The starting design is a nanobody directed against a DUF503 domain-containing protein from Proteinivorax. Its CDR1 and CDR2 meet a target helix and the following loop, while CDR3 runs along a target strand. Structures and the direction of each binding change come from computation, and none has been confirmed by measurement.

Target sequence: MRVLYLEMDFKIYQCESLKVKRNISNSLAEKLRNKFNVSVAQKHFPNQKNKFMLGICSVSINLQQLDKLRQRIVNYIDNSEHEIEVDAIHHEIL

Starting design: QVQLQESGGGLVQAGGSLRLSCAASGSTFNILRMGWYRQAPGKEREFVAGISRGGRTIYADSVKGRFTISRDNDTVYLQMNSLKPEDTAVYYCAAYEVGTGEGPLLTVYWGQGTQVTVSS

Modelled complex:
């Protein structure tokens, strides 16, 4: 069994509201869970109203399926409806 | 590696137009988002416009309705209309590459910049 782990750092353009940030993060996390059947954790930073992080994981016996899933997730976020920027992507296979 | 070549900057009178171009070359298969940033003297570099591989666009509020970003594969354009003296800056092209393998995947490439000067 192998595990895909993705960690993605986000910046929201022109966001000055913690509530707006949490709504965007929640919406993106729920869409990822529903579309890709992955586990998603959210991390917020107390003094940053426009930044959040997602941790995303999935398990498979097939490394090629995990690599395709990674590519699909990254492309999906790149075409997201939200006005967000991806600042960093970290990828591991465990 | 990715190299970015910017063109189209120059001097223009207020109310005029310019069109910037930026071509990415090299190993470009994994470039997703491209965009434009600008930096006026004594100020921090600021976001202007971005476009995803799928064509989704994002604009800074200061340029909405005046600037249009577009993309043809790995070439990005910025049509700048109704230019104002406050648009004077060095404009930088950016490209976001997503790599393969483990570890950090995102690499940002920058062009060398093209000067845009808007006279009153």
């Amino acid at each position: 069994m192998r595990v895909l782990y993705l960690e993605m750092d986000f910046k929201i353009y022109q966001c000055e509201s913690l509530k707006v940030k949490r709504n965007i993060s929640n919406s993106l996390a729920e869409k990822l869970r529903n579309k890709f059947n992955v586990s998603v954790a959210q991390k917020h930073f107390p003094n940053q109203k426009n930044k959040f992080m997602l941790g995303i994981c999935s398990v498979s016996i097939n490394l090629q399926q995990l690599d395709k899933l990674r590519q699909r997730i990254v492309n999906y976020i790149d075409n997201s409806e939200h006005e967000i920027e991806v600042d960093a992507i970290h990828h591991e296979i465990l | 590696q990715v190299q970015l070549q910017e063109s189209g900057g120059g001097l223009v009178q207020a109310g005029g137009s310019l069109r910037l171009s930026c071509a990415a070359s090299g190993s470009t298969f994994n470039i997703l988002r491209m965009g434009w940033y600008r930096q006026a003297p004594g100020k921090e570099r600021e976001f202007v416009a971005g476009i995803s591989r799928g064509g989704r666009t994002i604009y800074a509020d200061s340029v909405k309705g005046r600037f249009t970003i577009s993309r043809d594969n790995d070439t990005v354009y910025l049509q700048m209309n109704s230019l104002k003296p406050e648009d004077t800056a060095v404009y930088y092209c950016a490209a976001y590459e997503v790599g393969t393998g483990e570890g950090p995947l995102l690499t940002v490439y920058w062009g060398q910049g093209t000067q845009v000067t808007v006279s009153s």

Numbering is sequential along each chain and follows no antibody scheme. At the helix, binder R33 forms a salt bridge with target D78. Along the strand, binder Y37 and Y96 hydrogen-bond to target E85, and binder L106 lies against target V86 to I89. Each mutant is made from the baseline, the best design so far, and compared with it.

## Mutant 1: S52->G

Binder S52, in CDR2, rests against target D78 and hydrogen-bonds to target N79. Changing it to glycine is predicted to be deleterious, so serine stays. The mutant cannot be placed reliably on the target; losing the hydroxyl and loosening the loop may both contribute.

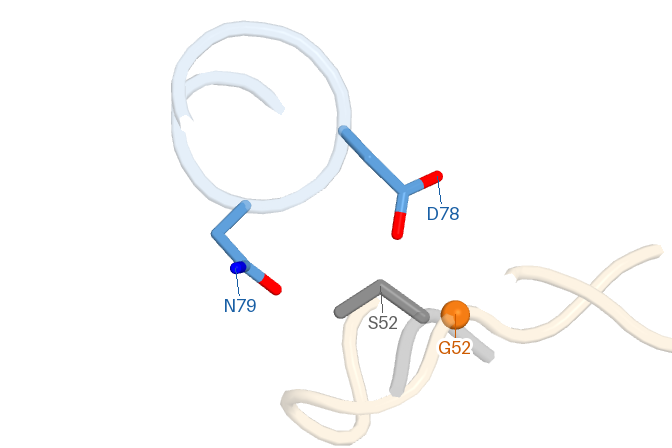
S52->G beside target D78 and N79, with the old side chain in gray, the new in orange and target residues in blue. Here and below, any dashes link polar atoms that lie close in one sampled model; some don't hold up in repeat predictions, and the text doesn't count them.

## Mutant 2: G101->E

In CDR3, G101 hydrogen-bonds through its backbone to target H91. With glutamate here, predicted binding is reduced and the change is dropped. No dependable binding geometry emerges, leaving it unclear whether charge or the added side chain is responsible.

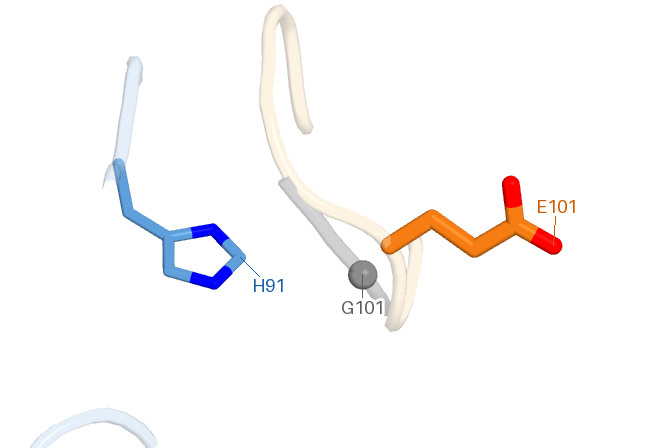
G101->E beside target H91.

## Mutant 3: G101->H

Histidine replaces the same glycine, whose backbone bonds to target H91. The modelled interaction gets weaker, and glycine remains. Placement is again uncertain, but a similar result from a largely uncharged residue points toward size or backbone shape.

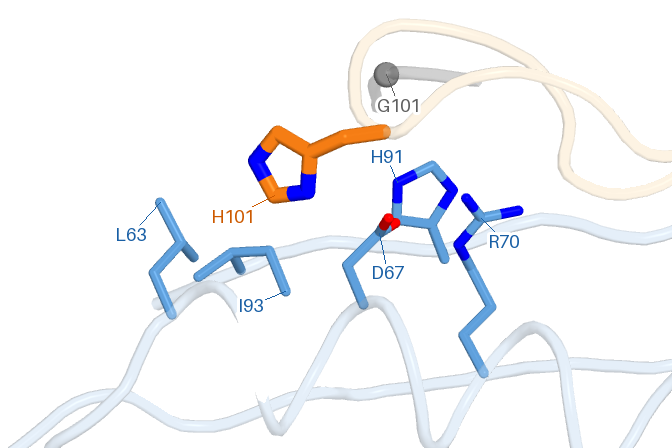
G101->H with target L63, D67, R70, H91 and I93.

## Mutant 4: L105->T

L105 in CDR3 pairs its backbone with that of target I89 and leans on target I89 and H91. Threonine is predicted to be neutral and is not adopted. The backbone bond survives without the packing, while binder R33 gains a hydrogen bond to the target I84 backbone, which may compensate.

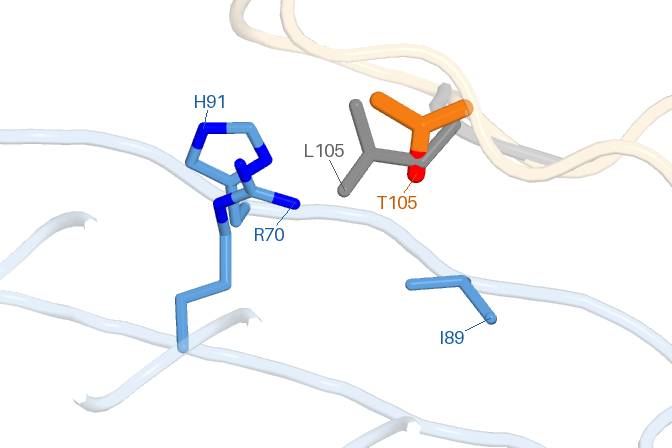
L105->T with target R70, I89 and H91.

## Mutant 5: P104->N

P104, a CDR3 residue that only grazes target I89 and H90, becomes asparagine. Predicted binding is greatly improved, and this mutant becomes the baseline.

N104 is just as peripheral, so its own contacts do not explain the gain. Elsewhere, binder R33 adds hydrogen bonds from its backbone to target D78 and to the backbone of target I84, and binder S52 settles against target N79. Releasing the proline's constraint may let the whole nanobody sit better.

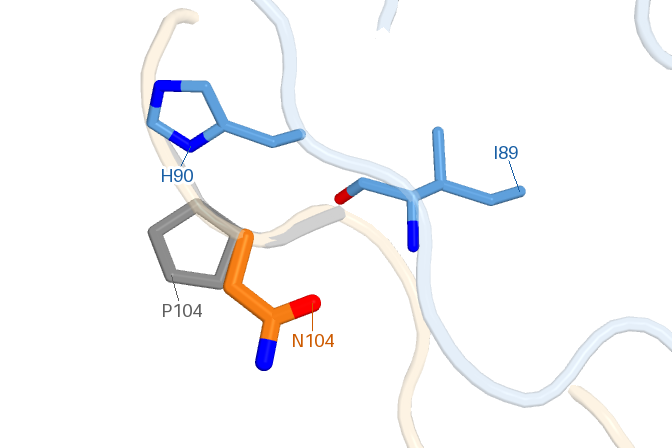
P104->N beside target I89 and H90.

## Mutant 6: L105->T

Threonine is tried again, now alongside N104. In this baseline, L105 contacts target R70, I89 and H91 and has its backbone bond to I89. The mutant is expected to be a weaker binder and is set aside. T105 keeps only the backbone bond. Binder N104 gains a hydrogen bond to target H90, but the recently added contacts of binder R33 and S52 disappear. A change's cost thus seems to depend on its background.

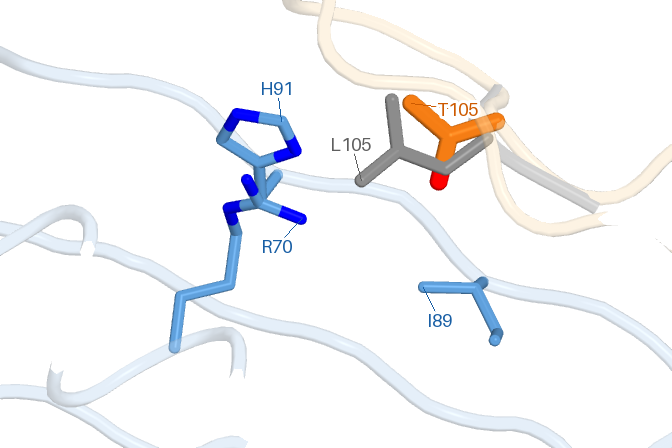
L105->T near target R70, I89 and H91.

## Mutant 7: Y96->L

Y96 in CDR3 lies against target E85 and hydrogen-bonds to it. Leucine makes the modelled interaction weaker, so tyrosine is retained. L96 merely brushes target V86, and binder R33, S52 and G54 lose contacts with the target helix. Leucine probably lacks both the reach and the hydroxyl that suit a carboxylate.

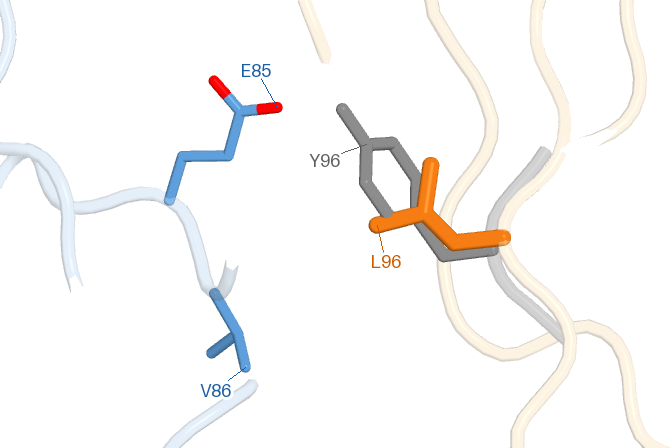
Y96->L with target E85 and V86.

## Mutant 8: N104->F

Phenylalanine replaces N104, which scarcely meets target I89 and H90. Predicted binding is reduced, and asparagine stays. The ring rests on target H90, but binder R33 and R53 lose their backbone bonds to target D78, and R33 its bond to target I84. The local gain apparently does not repay these distant losses.

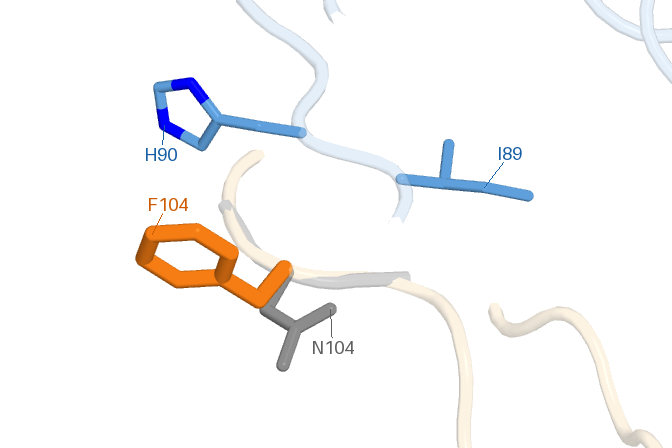
N104->F beside target I89 and H90.

## Mutant 9: G101->N

G101, with its backbone bond to target H91, becomes asparagine. The change is predicted to be deleterious and is not kept. That bond persists, so the contacts offer no explanation; the loop may prefer a conformation that glycine adopts most easily.

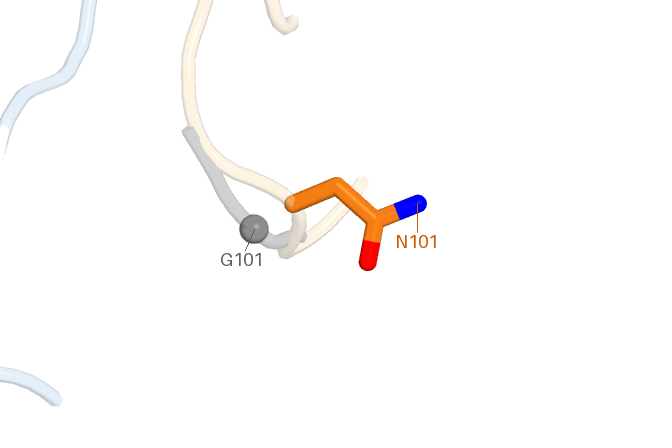
G101->N, with no target residue close enough to draw.

## Mutant 10: G55->L

G55 in CDR2 makes only glancing contact with target N79. With leucine, predicted binding is essentially unchanged, and the baseline stands. L55 also just skims N79, suggesting that its hydrophobic side chain finds little to cover.

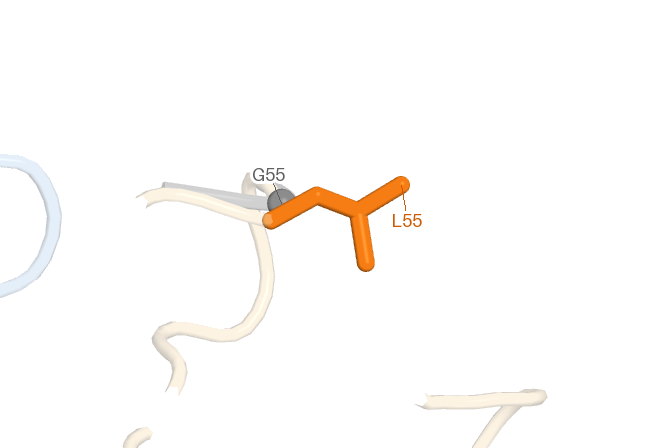
G55->L, with no target residue near enough to show.

## Mutant 11: L105->A

Alanine shortens L105, which sits against target R70, I89 and H91. A weaker binder is expected, so leucine remains. A105 keeps the backbone bond and packing with target I89 but no longer reaches R70 or H91, and binder R33 and S52 lose the contacts that came with N104. Leucine's length probably helps seat the wider interface.

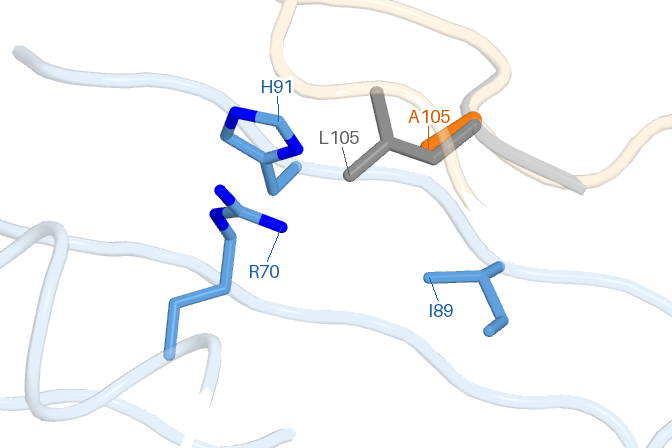
L105->A with target R70, I89 and H91.

## Mutant 12: G101->R

Arginine takes the place of G101, whose backbone engages target H91. The modelled interaction gets much weaker, and the change is discarded. No trustworthy complex is obtained. With acidic, neutral and basic replacements all disfavored, the likely requirement is glycine's small size or backbone freedom.

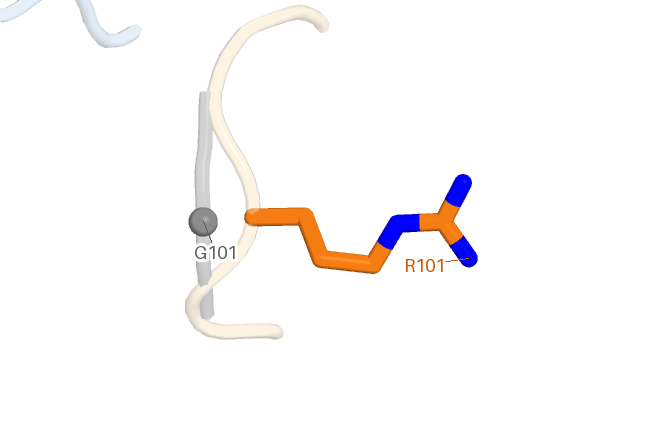
G101->R, with no target residue within drawing range.

## Mutant 13: G103->K

G103 in CDR3 shares a backbone-to-backbone hydrogen bond with target H91. Lysine is predicted to be strongly deleterious, so glycine is kept. The mutant's position is unresolved, but a long side chain could plausibly disturb this close pairing with the strand.

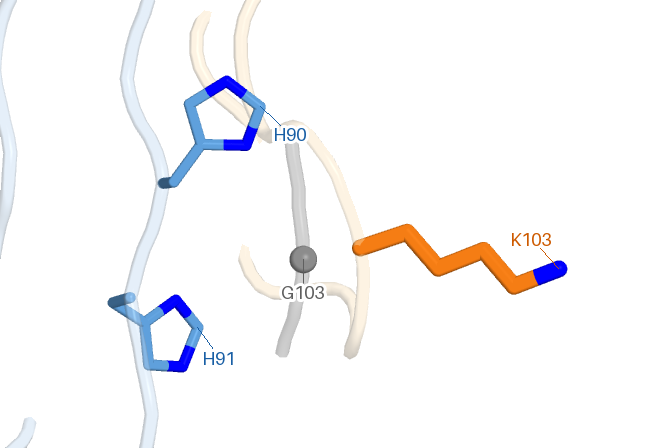
G103->K beside target H90 and H91.

## Mutant 14: E102->G

E102 in CDR3 lies along target E92 and hydrogen-bonds to the target I93 backbone. On changing it to glycine, predicted binding is reduced, and glutamate stays. G102 only grazes target H91. A new bond from binder N104 to the target I89 backbone seems insufficient to replace the hold on the strand's end.

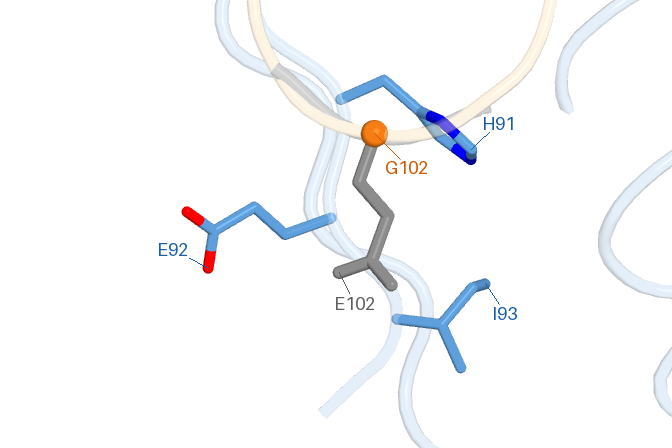
E102->G with target H91, E92 and I93.

## Mutant 15: L105->Y

Tyrosine replaces L105 amid target R70, I89 and H91. This mutant is expected to be a far weaker binder and is not carried forward. It has no reliable docked arrangement. The ring may be too bulky for a site that alanine and threonine underfill.

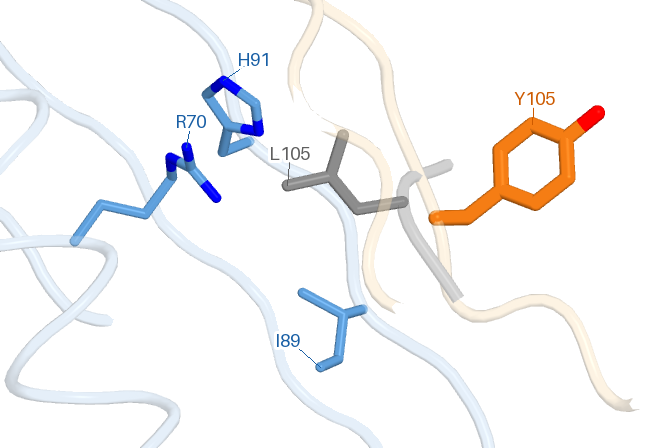
L105->Y with target R70, I89 and H91.

## Mutant 16: N104->G

N104, at the fringe of target I89 and H90, becomes glycine. Predicted binding is sharply reduced, leaving the baseline as it is. The binding mode is uncertain, but another glycine may make this loop too flexible, where proline perhaps makes it too constrained.

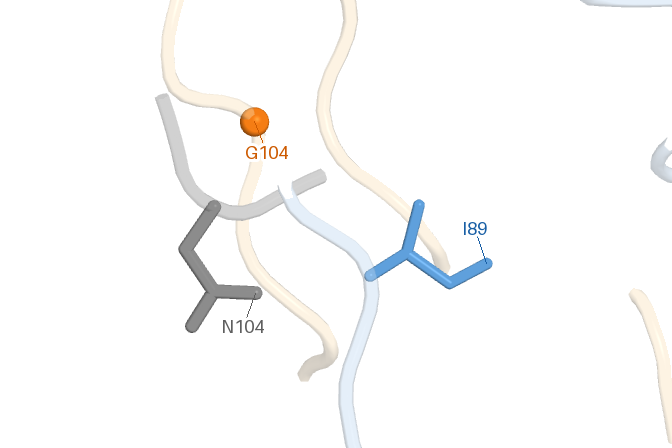
N104->G beside target I89.

## Mutant 17: I58->R

I58 in CDR2 rests on target Y13 and E83. With arginine, the modelled interaction gets weaker and the change is dropped. R58 preserves that packing and hydrogen-bonds to the backbones of target D78 and I84. Binder R33 loses its own bonds to those backbones, though it gains contact with target E85. The two arginines may compete for the same acceptors.

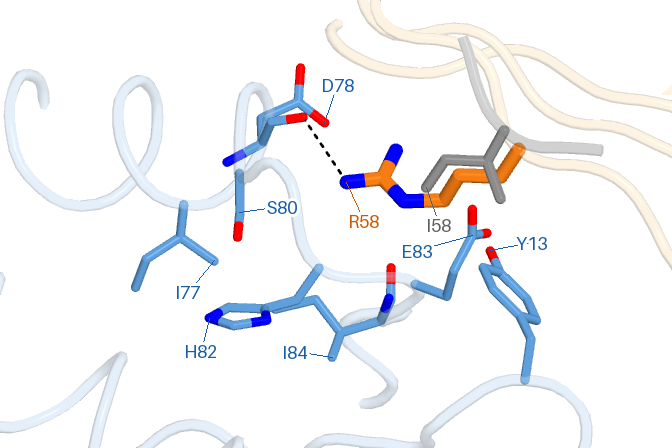
I58->R among target residues including Y13, D78, E83 and I84.

## Mutant 18: I58->Y

Tyrosine replaces the same isoleucine against target Y13 and E83. The change is predicted to be strongly beneficial and enters the baseline. Y58 keeps both contacts and adds a hydrogen bond to the target S80 backbone. Binder G54 loses its bond to target N79, binder K64 its salt bridge with target E83, and binder Y96 its packing against target E85. A ring that packs and presents a hydroxyl without displacing binder R33 probably outweighs these losses.

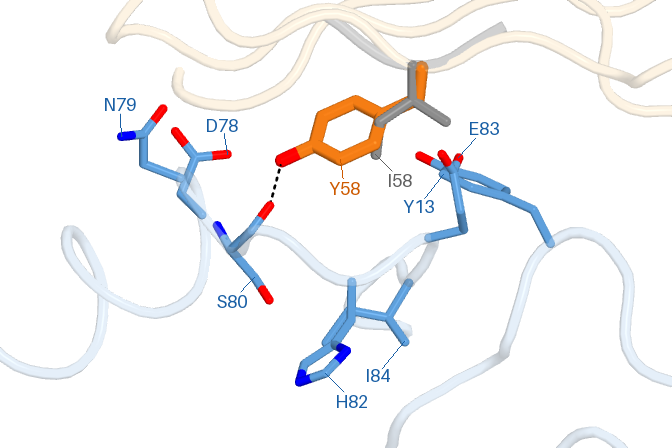
I58->Y among target residues including Y13, S80 and E83.

## The resulting design

The best design carries P104->N and I58->Y. It is expected to be a far stronger binder than the starting design, and its interface is modelled with confidence.

Final design: QVQLQESGGGLVQAGGSLRLSCAASGSTFNILRMGWYRQAPGKEREFVAGISRGGRTYYADSVKGRFTISRDNDTVYLQMNSLKPEDTAVYYCAAYEVGTGEGNLLTVYWGQGTQVTVSS

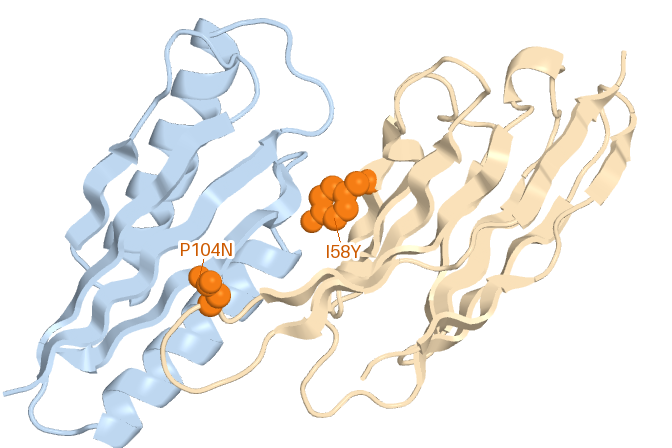
The final complex, with the target in pale blue, the binder in pale orange and the side chains changed by P104->N and I58->Y as orange spheres.

The predictions favor a binder that holds the target's helix and strand together. Around the helix and following loop, they favor R33 paired with target D78, a small hydroxyl at 52 for target N79, and tyrosine at 58 to cover target Y13 and E83 while bonding to the target S80 backbone. Along the strand, they favor tyrosine at 96 for target E85, glycines at 101 and 103 beside target H91, glutamate at 102 reaching target I93, and a medium aliphatic side chain, leucine, at 105 against target R70, I89 and H91. Binder position 104 makes little contact, yet asparagine fares best among the residues tried.

The predictions disfavor side chains at binder positions 101 and 103, trimming 52, 96 or 102, and proline, glycine or phenylalanine at 104. They also disfavor arginine at 58 and, once N104 is present, smaller or bulkier residues at 105. An added local contact appears to be worth little when it costs binder R33 its hydrogen bonds.